The target is a DUF1642 domain-containing protein from Enterococcus faecalis: MKNYYHVKTQEAYDSLMAFLEVLGCKWSGDGDKPTEVDVFDMYEEETVIEVDENKVMVLGNMSLCEVVLNVTDFIDWTPELAKSAHFCITSAIRGIVDSVCSLLDILEKNSKVLEVAMKEETTKKEPMYEIPLPYAINATGKQQYLSFNTEKDRFVCTAKSNKLKQRFTETELRENVPEFYRELAKEV

The starting design is a 66-residue minibinder: MRREERMRRLKAMARSGPRNREEFEEEYQWLKRALEGGGEDEDEEYDEEEREILRKMLEVMEEARQ

Folding the sequences together gives this model.
Amino acid sequence: MKNYYHVKTQEAYDSLMAFLEVLGCKWSGDGDKPTEVDVFDMYEEETVIEVDENKVMVLGNMSLCEVVLNVTDFIDWTPELAKSAHFCITSAIRGIVDSVCSLLDILEKNSKVLEVAMKEETTKKEPMYEIPLPYAINATGKQQYLSFNTEKDRFVCTAKSNKLKQRFTETELRENVPEFYRELAKEV
Amino acid sequence: MRREERMRRLKAMARSGPRNREEFEEEYQWLKRALEGGGEDEDEEYDEEEREILRKMLEVMEEARQ
């Protein structure tokens, strides 16, 4: 799936290049970083940047995309949109880093070395899931979750607990959790 | 077939714009020669659909030259 970004001004173009660089996109051919080549003056307000699923960028022209290539869905990129996109990315990364930092503080010791490693790990993360059971509330009104007791090798229903396995990877959901419960899974 | 390959090539050119003025001028001159009858390539005469694409590409490049 390809995205077609239309930029009408140099300011919008510059903001798009900064955003695509954060995403790790590269120009077709030499693999230059988005900000290393400025091509806006070629087509000015007709500038389109095509980005494919491999994060490869190609310079295009709005009229040619519409008339010759029959492209119909353009992202009209503005500096205001860039602020929202950067905020969304930064907020997601901060949440991930905060979670990793909390776990590492519990494990302690090498926090500064682990901060460097966390930069490397933010690209490796596998989603985790928990399985809340609808309509299953204990006598104290607490939500129940599908849990695995590793000592007894069986599933149980309990409120949130650190003593039982209540979080599963996608692979664990597919291989170890009965199908009915998989539909209830929510990404943590 | 030869026409299918030509059309694919034209659409690839339309998709991927030149990234610098040297590539721009090479493509611009190529387009002008192609519309003037394709005389250097006597085995390939562009049909009207292909010529409309060539004209649109040339129009875009003439606007960009200004």
């Amino acid at each position: 799936m390809k995205n077609y970004y239309h930029v009408k001004t140099q300011e919008a173009y510059d903001s798009l290049m900064a955003f695509l660089e954060v995403l790790g996109c590269k120009w077709s051919g030499d693999g230059d970083k988005p900000t290393e080549v400025d091509v806006f003056d070629m087509y000015e307000e007709e500038t389109v940047i095509e980005v494919d699923e491999n994060k490869v960028m190609v310079l295009g022209n709005m009229s040619l995309c519409e008339v010759v290539l029959n492209v119909t869905d353009f992202i009209d990129w503005t500096p205001e949109l860039a602020k929202s996109a950067h905020f969304c990315i930064t907020s997601a990364i901060r949440g991930i880093v905060d979670s990793v930092c909390s776990l590492l503080d519990i494990l302690e010791k090498n926090s500064k070395v682990l901060e460097v490693a966390m930069k490397e790990e933010t690209t490796k993360k596998e989603p985790m899931y928990e399985i809340p059971l609808p309509y299953a509330i204990n006598a104290t009104g607490k939500q129940q979750y599908l849990s695995f007791n590793t000592e007894k090798d069986r599933f149980v229903c309990t409120a949130k607990s650190n003593k039982l396995k209540q979080r599963f990877t996608e692979t664990e959901l597919r291989e170890n959790v009965p199908e009915f419960y998989r539909e209830l899974a929510k990404e943590v | 077939m030869r026409r299918e390959e030509r059309m694919r090539r034209l659409k690839a050119m339309a998709r991927s714009g030149p990234r610098n003025r040297e590539e721009f001028e090479e493509e611009y001159q190529w387009l002008k020669r192609a519309l003037e009858g394709g005389g250097e390539d006597e085995d390939e005469e562009y049909d009207e659909e292909e010529r409309e694409i060539l004209r649109k590409m040339l129009e875009v490049m003439e606007e960009a030259r200004q």

The site combines nonpolar side chains from the target's helices (M42, Y43, L64, V68, L69), strands (V58, L59) and loops (W27, V39) with polar residues such as E50 and N61. The binder's first helix sets A14 against target V68 and R15 against target E50 and L69. In the loop that follows, G17 hydrogen-bonds to target L59, backbone to backbone, and R19 reaches target W27 and V39. The second helix meets target M42, and the third lies across target Y43, N61, L64 and V68.

Every structure and every verdict on binding here is a computed prediction, with no experiment behind it. Each trial mutates the working design, meaning the best binder so far.

The first trial changes E to R at position 27, in the binder's second helix, where the glutamate has no steady contact with the target. The predicted binding outlook is positive, and R27 enters the working design. The arginine has no steady contact either, so the interface doesn't explain the gain. Reversing the charge might affect the binder's own fold or its longer-range electrostatics.

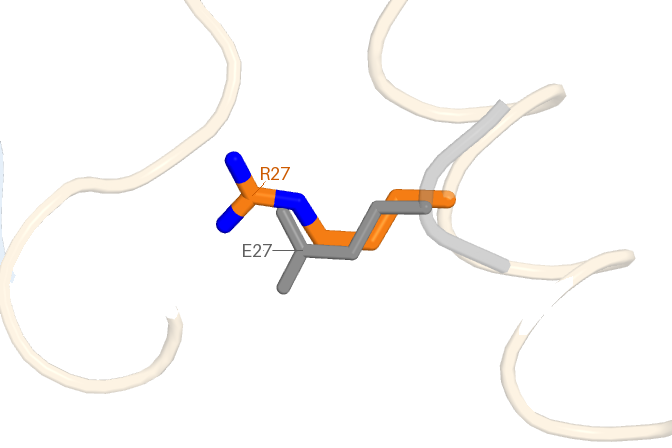
E to R at position 27, with the old side chain in gray and the new in orange; target residues, blue in close-ups, are too distant to appear here. The close-ups each come from a single predicted structure, whose polar contacts are dashed; the text goes by what most predictions agree on, which may be fewer bonds.

Next is R to M at position 15, in the first helix. The arginine forms a salt bridge with target E50 and rests against L69, while sitting near the like charge of target K2. The predicted effect on binding is unfavorable, so R15 stays. Methionine touches target Y4, E50, C65 and L69, and elsewhere binder R21 loses contact with target M42. In this design, the added packing apparently falls short of repaying what is lost.

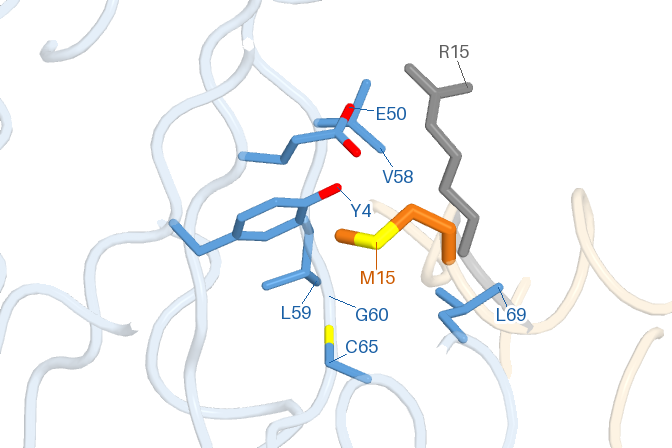
R to M at position 15, among target residues including Y4, E50, C65 and L69.

The same arginine, with its bridge to target E50, is replaced again in R to H at position 15. The calculations indicate that this disfavors complex formation, and it is dropped. Histidine hydrogen-bonds to target E50 and touches V58 and L69. A shorter, mostly neutral side chain may be a weaker partner for that glutamate.

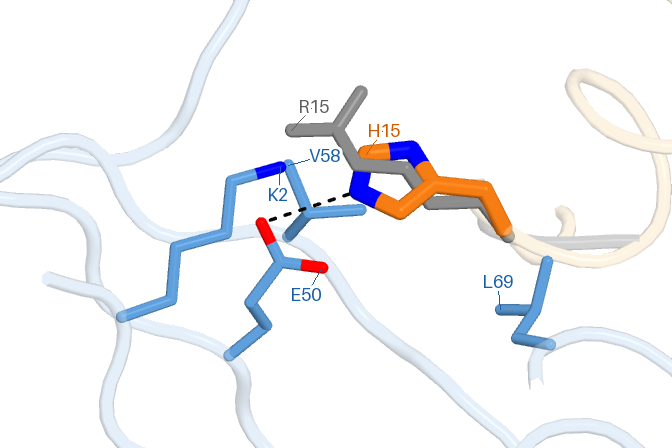
R to H at position 15, with target K2, E50, V58 and L69.

R to T at position 15 puts a small, branched residue where arginine spans target E50 and L69. The predicted outcome is a large loss of affinity, and the working design keeps R15. Threonine holds on to target L69 alone, although binder K11 picks up target V68. The likely problem is reach, since threonine no longer engages E50 at all.

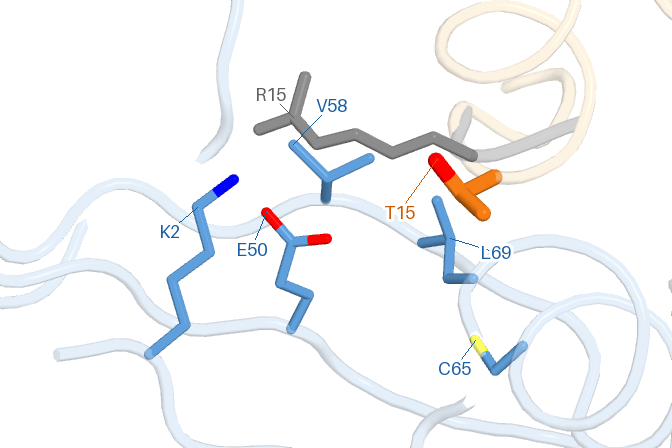
R to T at position 15, with target K2, E50, V58, C65 and L69.

In the third helix, one trial pairs I to Y at position 53 with K to F at position 56. The isoleucine sits on target V68, and the lysine lies along target L64 and V67. In the model, the pair seems to hurt binding badly, and neither mutation is kept. The variant cannot be placed reliably on the target, so there are no new contacts to read. The aromatic rings may be too bulky, but the trial doesn't separate their effects.

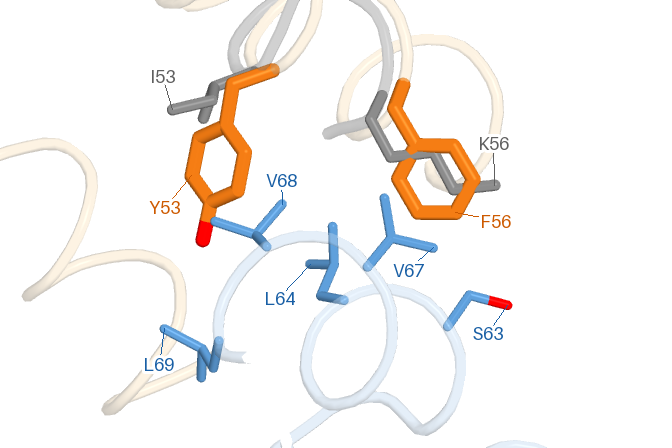
I to Y at position 53 and K to F at position 56, laid onto the earlier design's pose near target L64, V67 and V68.

I to R at position 53 alters only the residue resting on target V68. The predicted outlook is strongly negative, so I53 remains. Again, no trustworthy arrangement of the complex emerges. A long, charged side chain is plausibly a poor substitute for a compact hydrophobic one against valine.

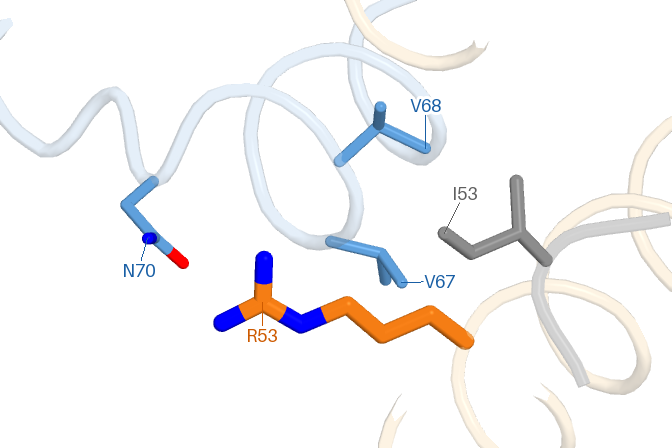
I to R at position 53, with target V67, V68 and N70.

R to K at position 27 keeps the positive charge at a spot with no steady target contact. Its computed effect on binding is unfavorable, and arginine is retained. Lysine also stays clear of the target, so contacts offer no explanation. The result does suggest that positive charge alone is not the whole of arginine's advantage.

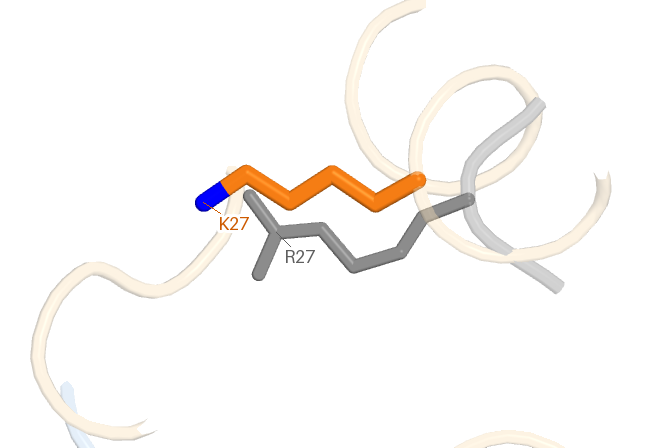
R to K at position 27, with no target residue near enough to draw.

In the binder's loop comes R to M at position 19. In the working design, this arginine leans on target W27 and hydrogen-bonds to the backbone of S28. The calculations indicate that the mutation favors complex formation, and M19 is carried forward. Methionine gives up the hydrogen bond and nestles against target W27, V39 and L59. A flexible, nonpolar chain suits that patch, which probably outweighs the lost bond in this particular design.

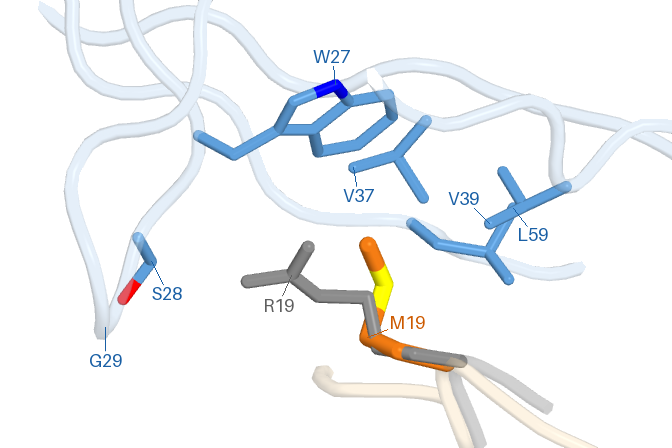
R to M at position 19, among target residues including W27, S28, V39 and L59.

The next trial combines K to L at position 56 with V to N at position 60. The lysine touches target L64, while the valine fits against target Y43, N61 and L64. The predicted outcome is a steep loss of affinity, and both mutations are discarded. The model finds no dependable binding position. Burying a polar amide in valine's place could be costly, though the leucine may share the blame.

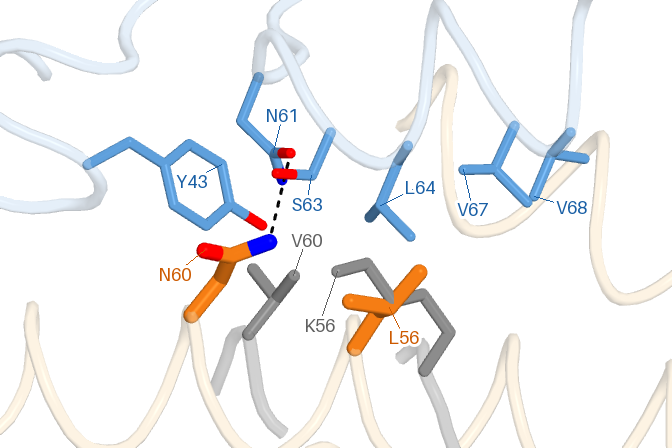
K to L at position 56 and V to N at position 60, near target Y43, N61 and L64.

P to M at position 18 replaces a loop proline that only grazes target M42, Y43 and L59. This seems to hurt predicted binding severely, so P18 stays. The variant's placement is too uncertain to show contacts. Proline restricts the backbone, and its value here may lie in shaping the loop so that its neighbors meet the target.

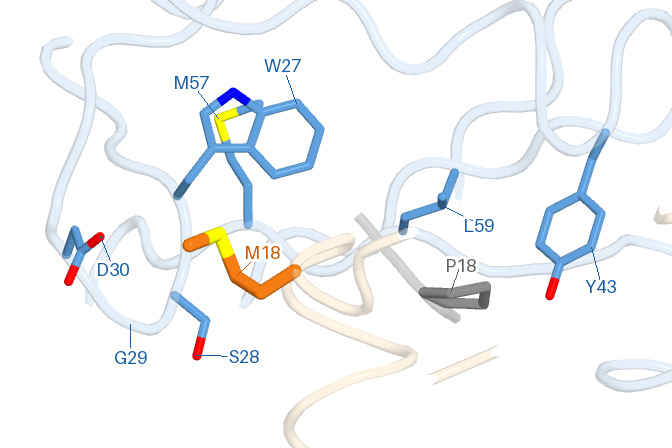
P to M at position 18, laid onto the earlier design's pose near target W27, Y43 and L59.

M to A at position 57 trims a third-helix side chain that presses on target L64. The computed binding outlook is sharply negative, and the methionine is kept. No convincing complex is found. Alanine is comfortable in helices, so the likelier cause is lost hydrophobic bulk, either against target L64 or within the binder.

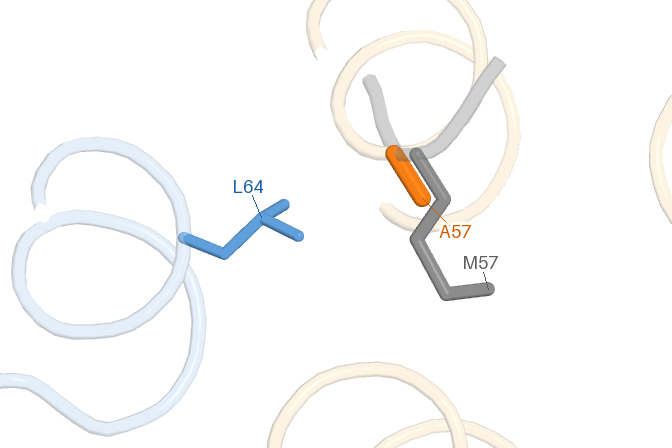
M to A at binder position 57, with target L64.

R to L at position 15 arrives together with I to F at position 53. The arginine bridges to target E50 and touches L69, and the isoleucine covers target V68. The predicted effect is highly unfavorable, leaving the working design unchanged. Leucine meets target V58 and L69 but misses E50, while phenylalanine still touches V68. The loop also rearranges: the backbone bond to target L59 passes from binder G17 to S16, and binder M19 leaves target W27 and V39. The lost salt bridge and the displaced loop could both matter, and neither mutation can be singled out.

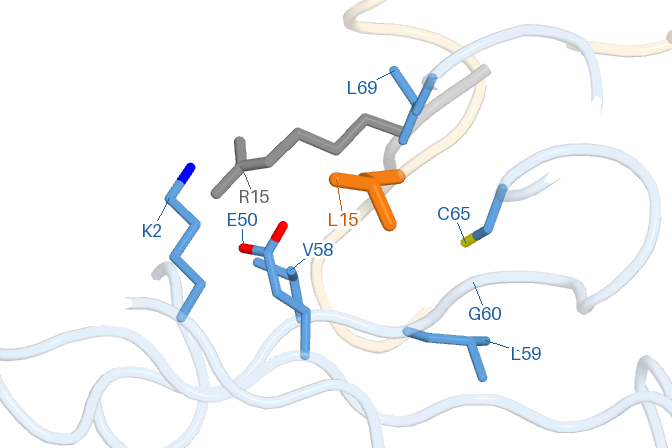
R to L at position 15, among target residues including E50, V58 and L69.

Another pair is S to N at position 16 and F to L at position 24. The loop serine just brushes target V58 and L59, and the phenylalanine, in the second helix, rests on target M42. The calculations indicate that the pair favors complex formation, and both join the working design. Asparagine now sits against target V58, and leucine keeps the M42 contact. Binder P18 and A64 also settle onto target M42 as R21 leaves it, and binder M61 reaches target Y43. A closer fit around M42 and Y43 may be the reason, though the credit belongs to the pair.

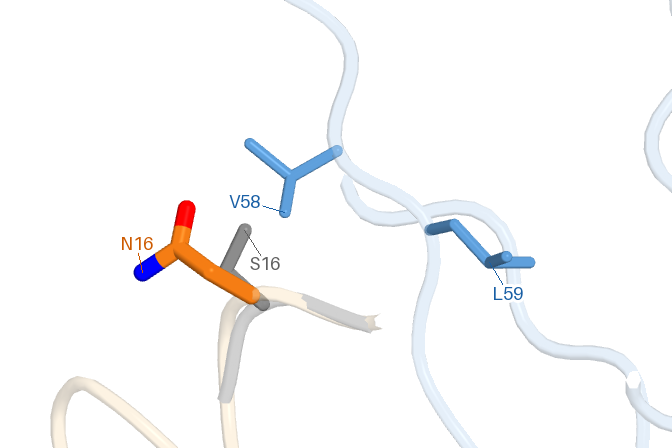
S to N at position 16, with target V58 and L59.

A to T at position 14 and G to D at position 17 enlarge two small residues. The alanine tucks against target V68 and L69, and the glycine makes the backbone bond to target L59. The predicted outcome is a large drop in affinity, and neither is adopted. Threonine touches target L64 and L69, and aspartate hydrogen-bonds to target S28. The L59 bond moves to binder N16, P18 shifts from target M42 to V37 and V39, and M19 loses target W27 and V39. One or both larger side chains probably push the loop out of register.

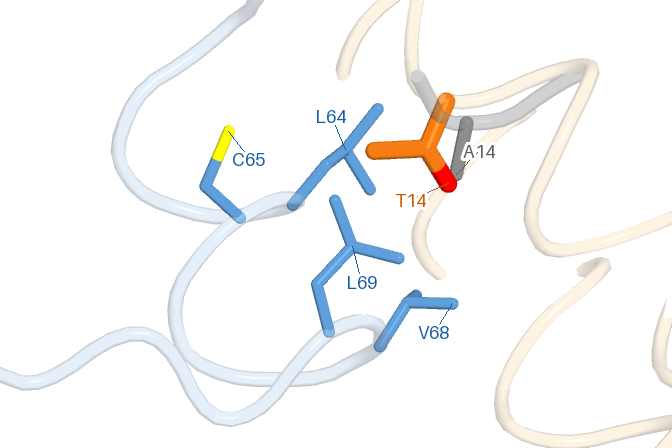
A to T at position 14, with target L64, C65, V68 and L69.

N to L at position 20 changes a loop residue that has only glancing contact with target M42. In the model it seems to hurt binding greatly, so N20 stays. Leucine finds no steady partner, the binder shifts on the target, and binder P18 and A64 both come away from target M42. Asparagine often stabilizes turns and the starts of helices, so its job here may be structural.

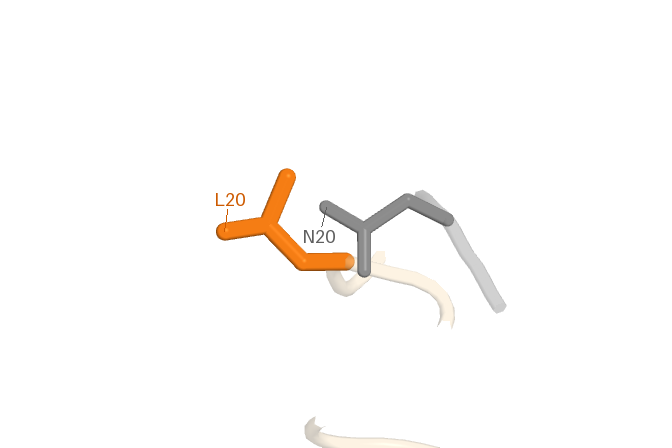
N to L at position 20, with the old binder laid onto the new pose and no target residue close enough to draw.

N to G at position 20 removes that same side chain from the fringe of target M42. The predicted outlook is strongly negative, and the asparagine is again retained. Glycine has no lasting target contact. The bond to target L59 slips from binder G17 to N16, and binder P18 leaves target M42 for W27, which M19 vacates. With both a larger and a smaller replacement faring poorly, asparagine itself appears to help organize the loop.

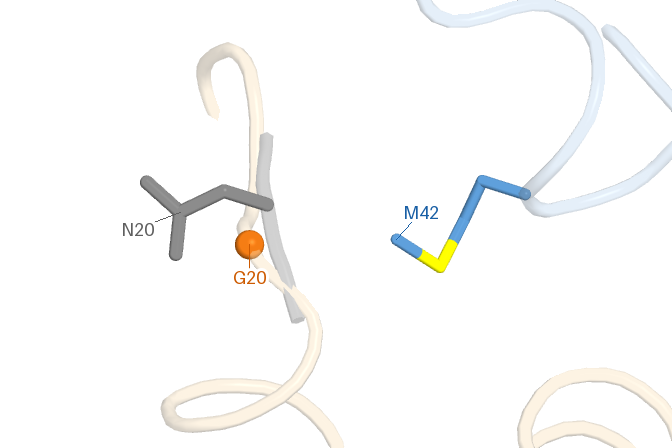
N to G at position 20, with target M42.

M to R at position 19 restores the original residue where methionine lies against target W27, V39 and L59. The computed effect on binding is about neutral, and M19 stays. Arginine touches target W27 and V39 and regains its bond to the S28 backbone. It lacked the V39 contact just before methionine replaced it, so a better fit in the present design may explain why the two now come out level.

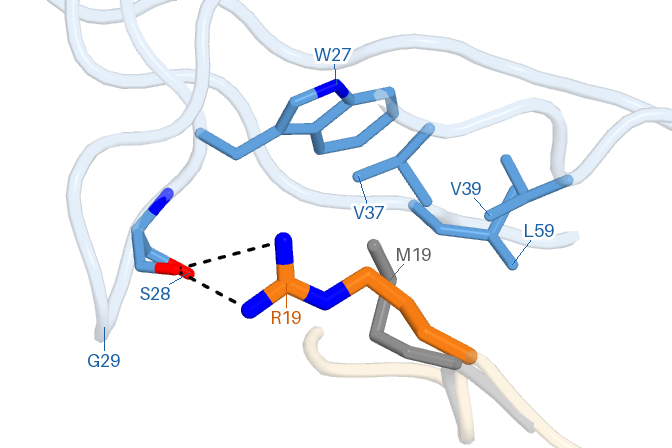
M to R at position 19, among target residues including W27, S28, V39 and L59.

R to M at position 15 is also revisited, again removing the arginine that bridges to target E50 and rests on L69. The calculations indicate that it is roughly neutral toward complex formation, and R15 is kept. Methionine lies against target E50, C65 and L69, so its length may let packing stand in for the salt bridge. The same mutation was unfavorable before positions 16, 19 and 24 changed, which suggests that its effect depends on the surrounding design.

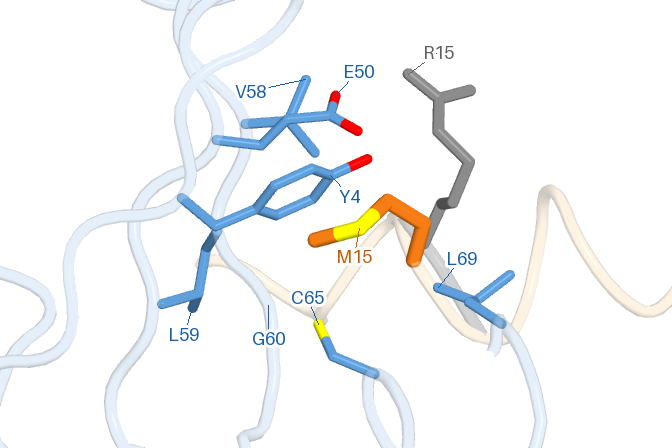
R to M at position 15 in the updated design, near target E50, C65 and L69.

The best design overall carries E to R at position 27, R to M at position 19, S to N at position 16 and F to L at position 24. It is predicted to bind far better than the start, with a confidently modelled interface.

Its sequence is: MRREERMRRLKAMARNGPMNREELEERYQWLKRALEGGGEDEDEEYDEEEREILRKMLEVMEEARQ

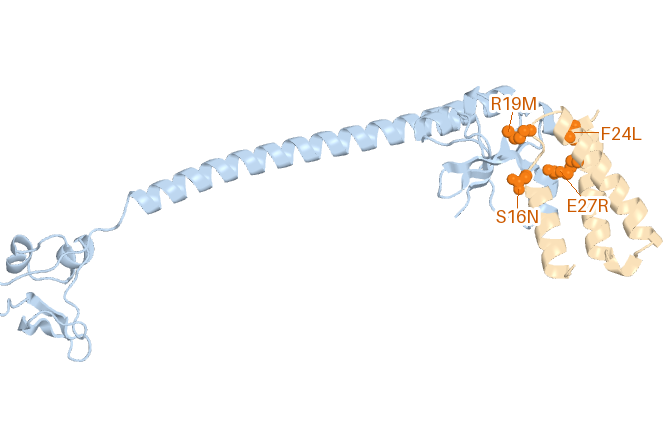
The final complex, with the target in pale blue, the binder in pale orange and the side chains that differ from the start as orange spheres.

The predictions favor a binder whose loop stays in register, with G17 bonded to the backbone of target L59 and with P18 and N20 preserved. Position 19 suits a long side chain that covers target W27 and V39, with methionine matching or beating arginine. Position 15 does best with enough reach for target E50 and L69: arginine is the steadiest choice, methionine equals it only in the later design, and histidine and threonine fall short. Binder N16 and L24 are favored as a pair, against target V58 and M42, and arginine is preferred at position 27 for reasons the contacts don't reveal.

Along the third helix, the predictions favor nonpolar I53, M57 and V60 over target V68, L64 and Y43. They argue against arginine at 53 and alanine at 57. With less certainty, because these mutations came in pairs, they also argue against aromatic rings at 53 and 56, a polar residue at 60, and larger side chains at 14 and 17.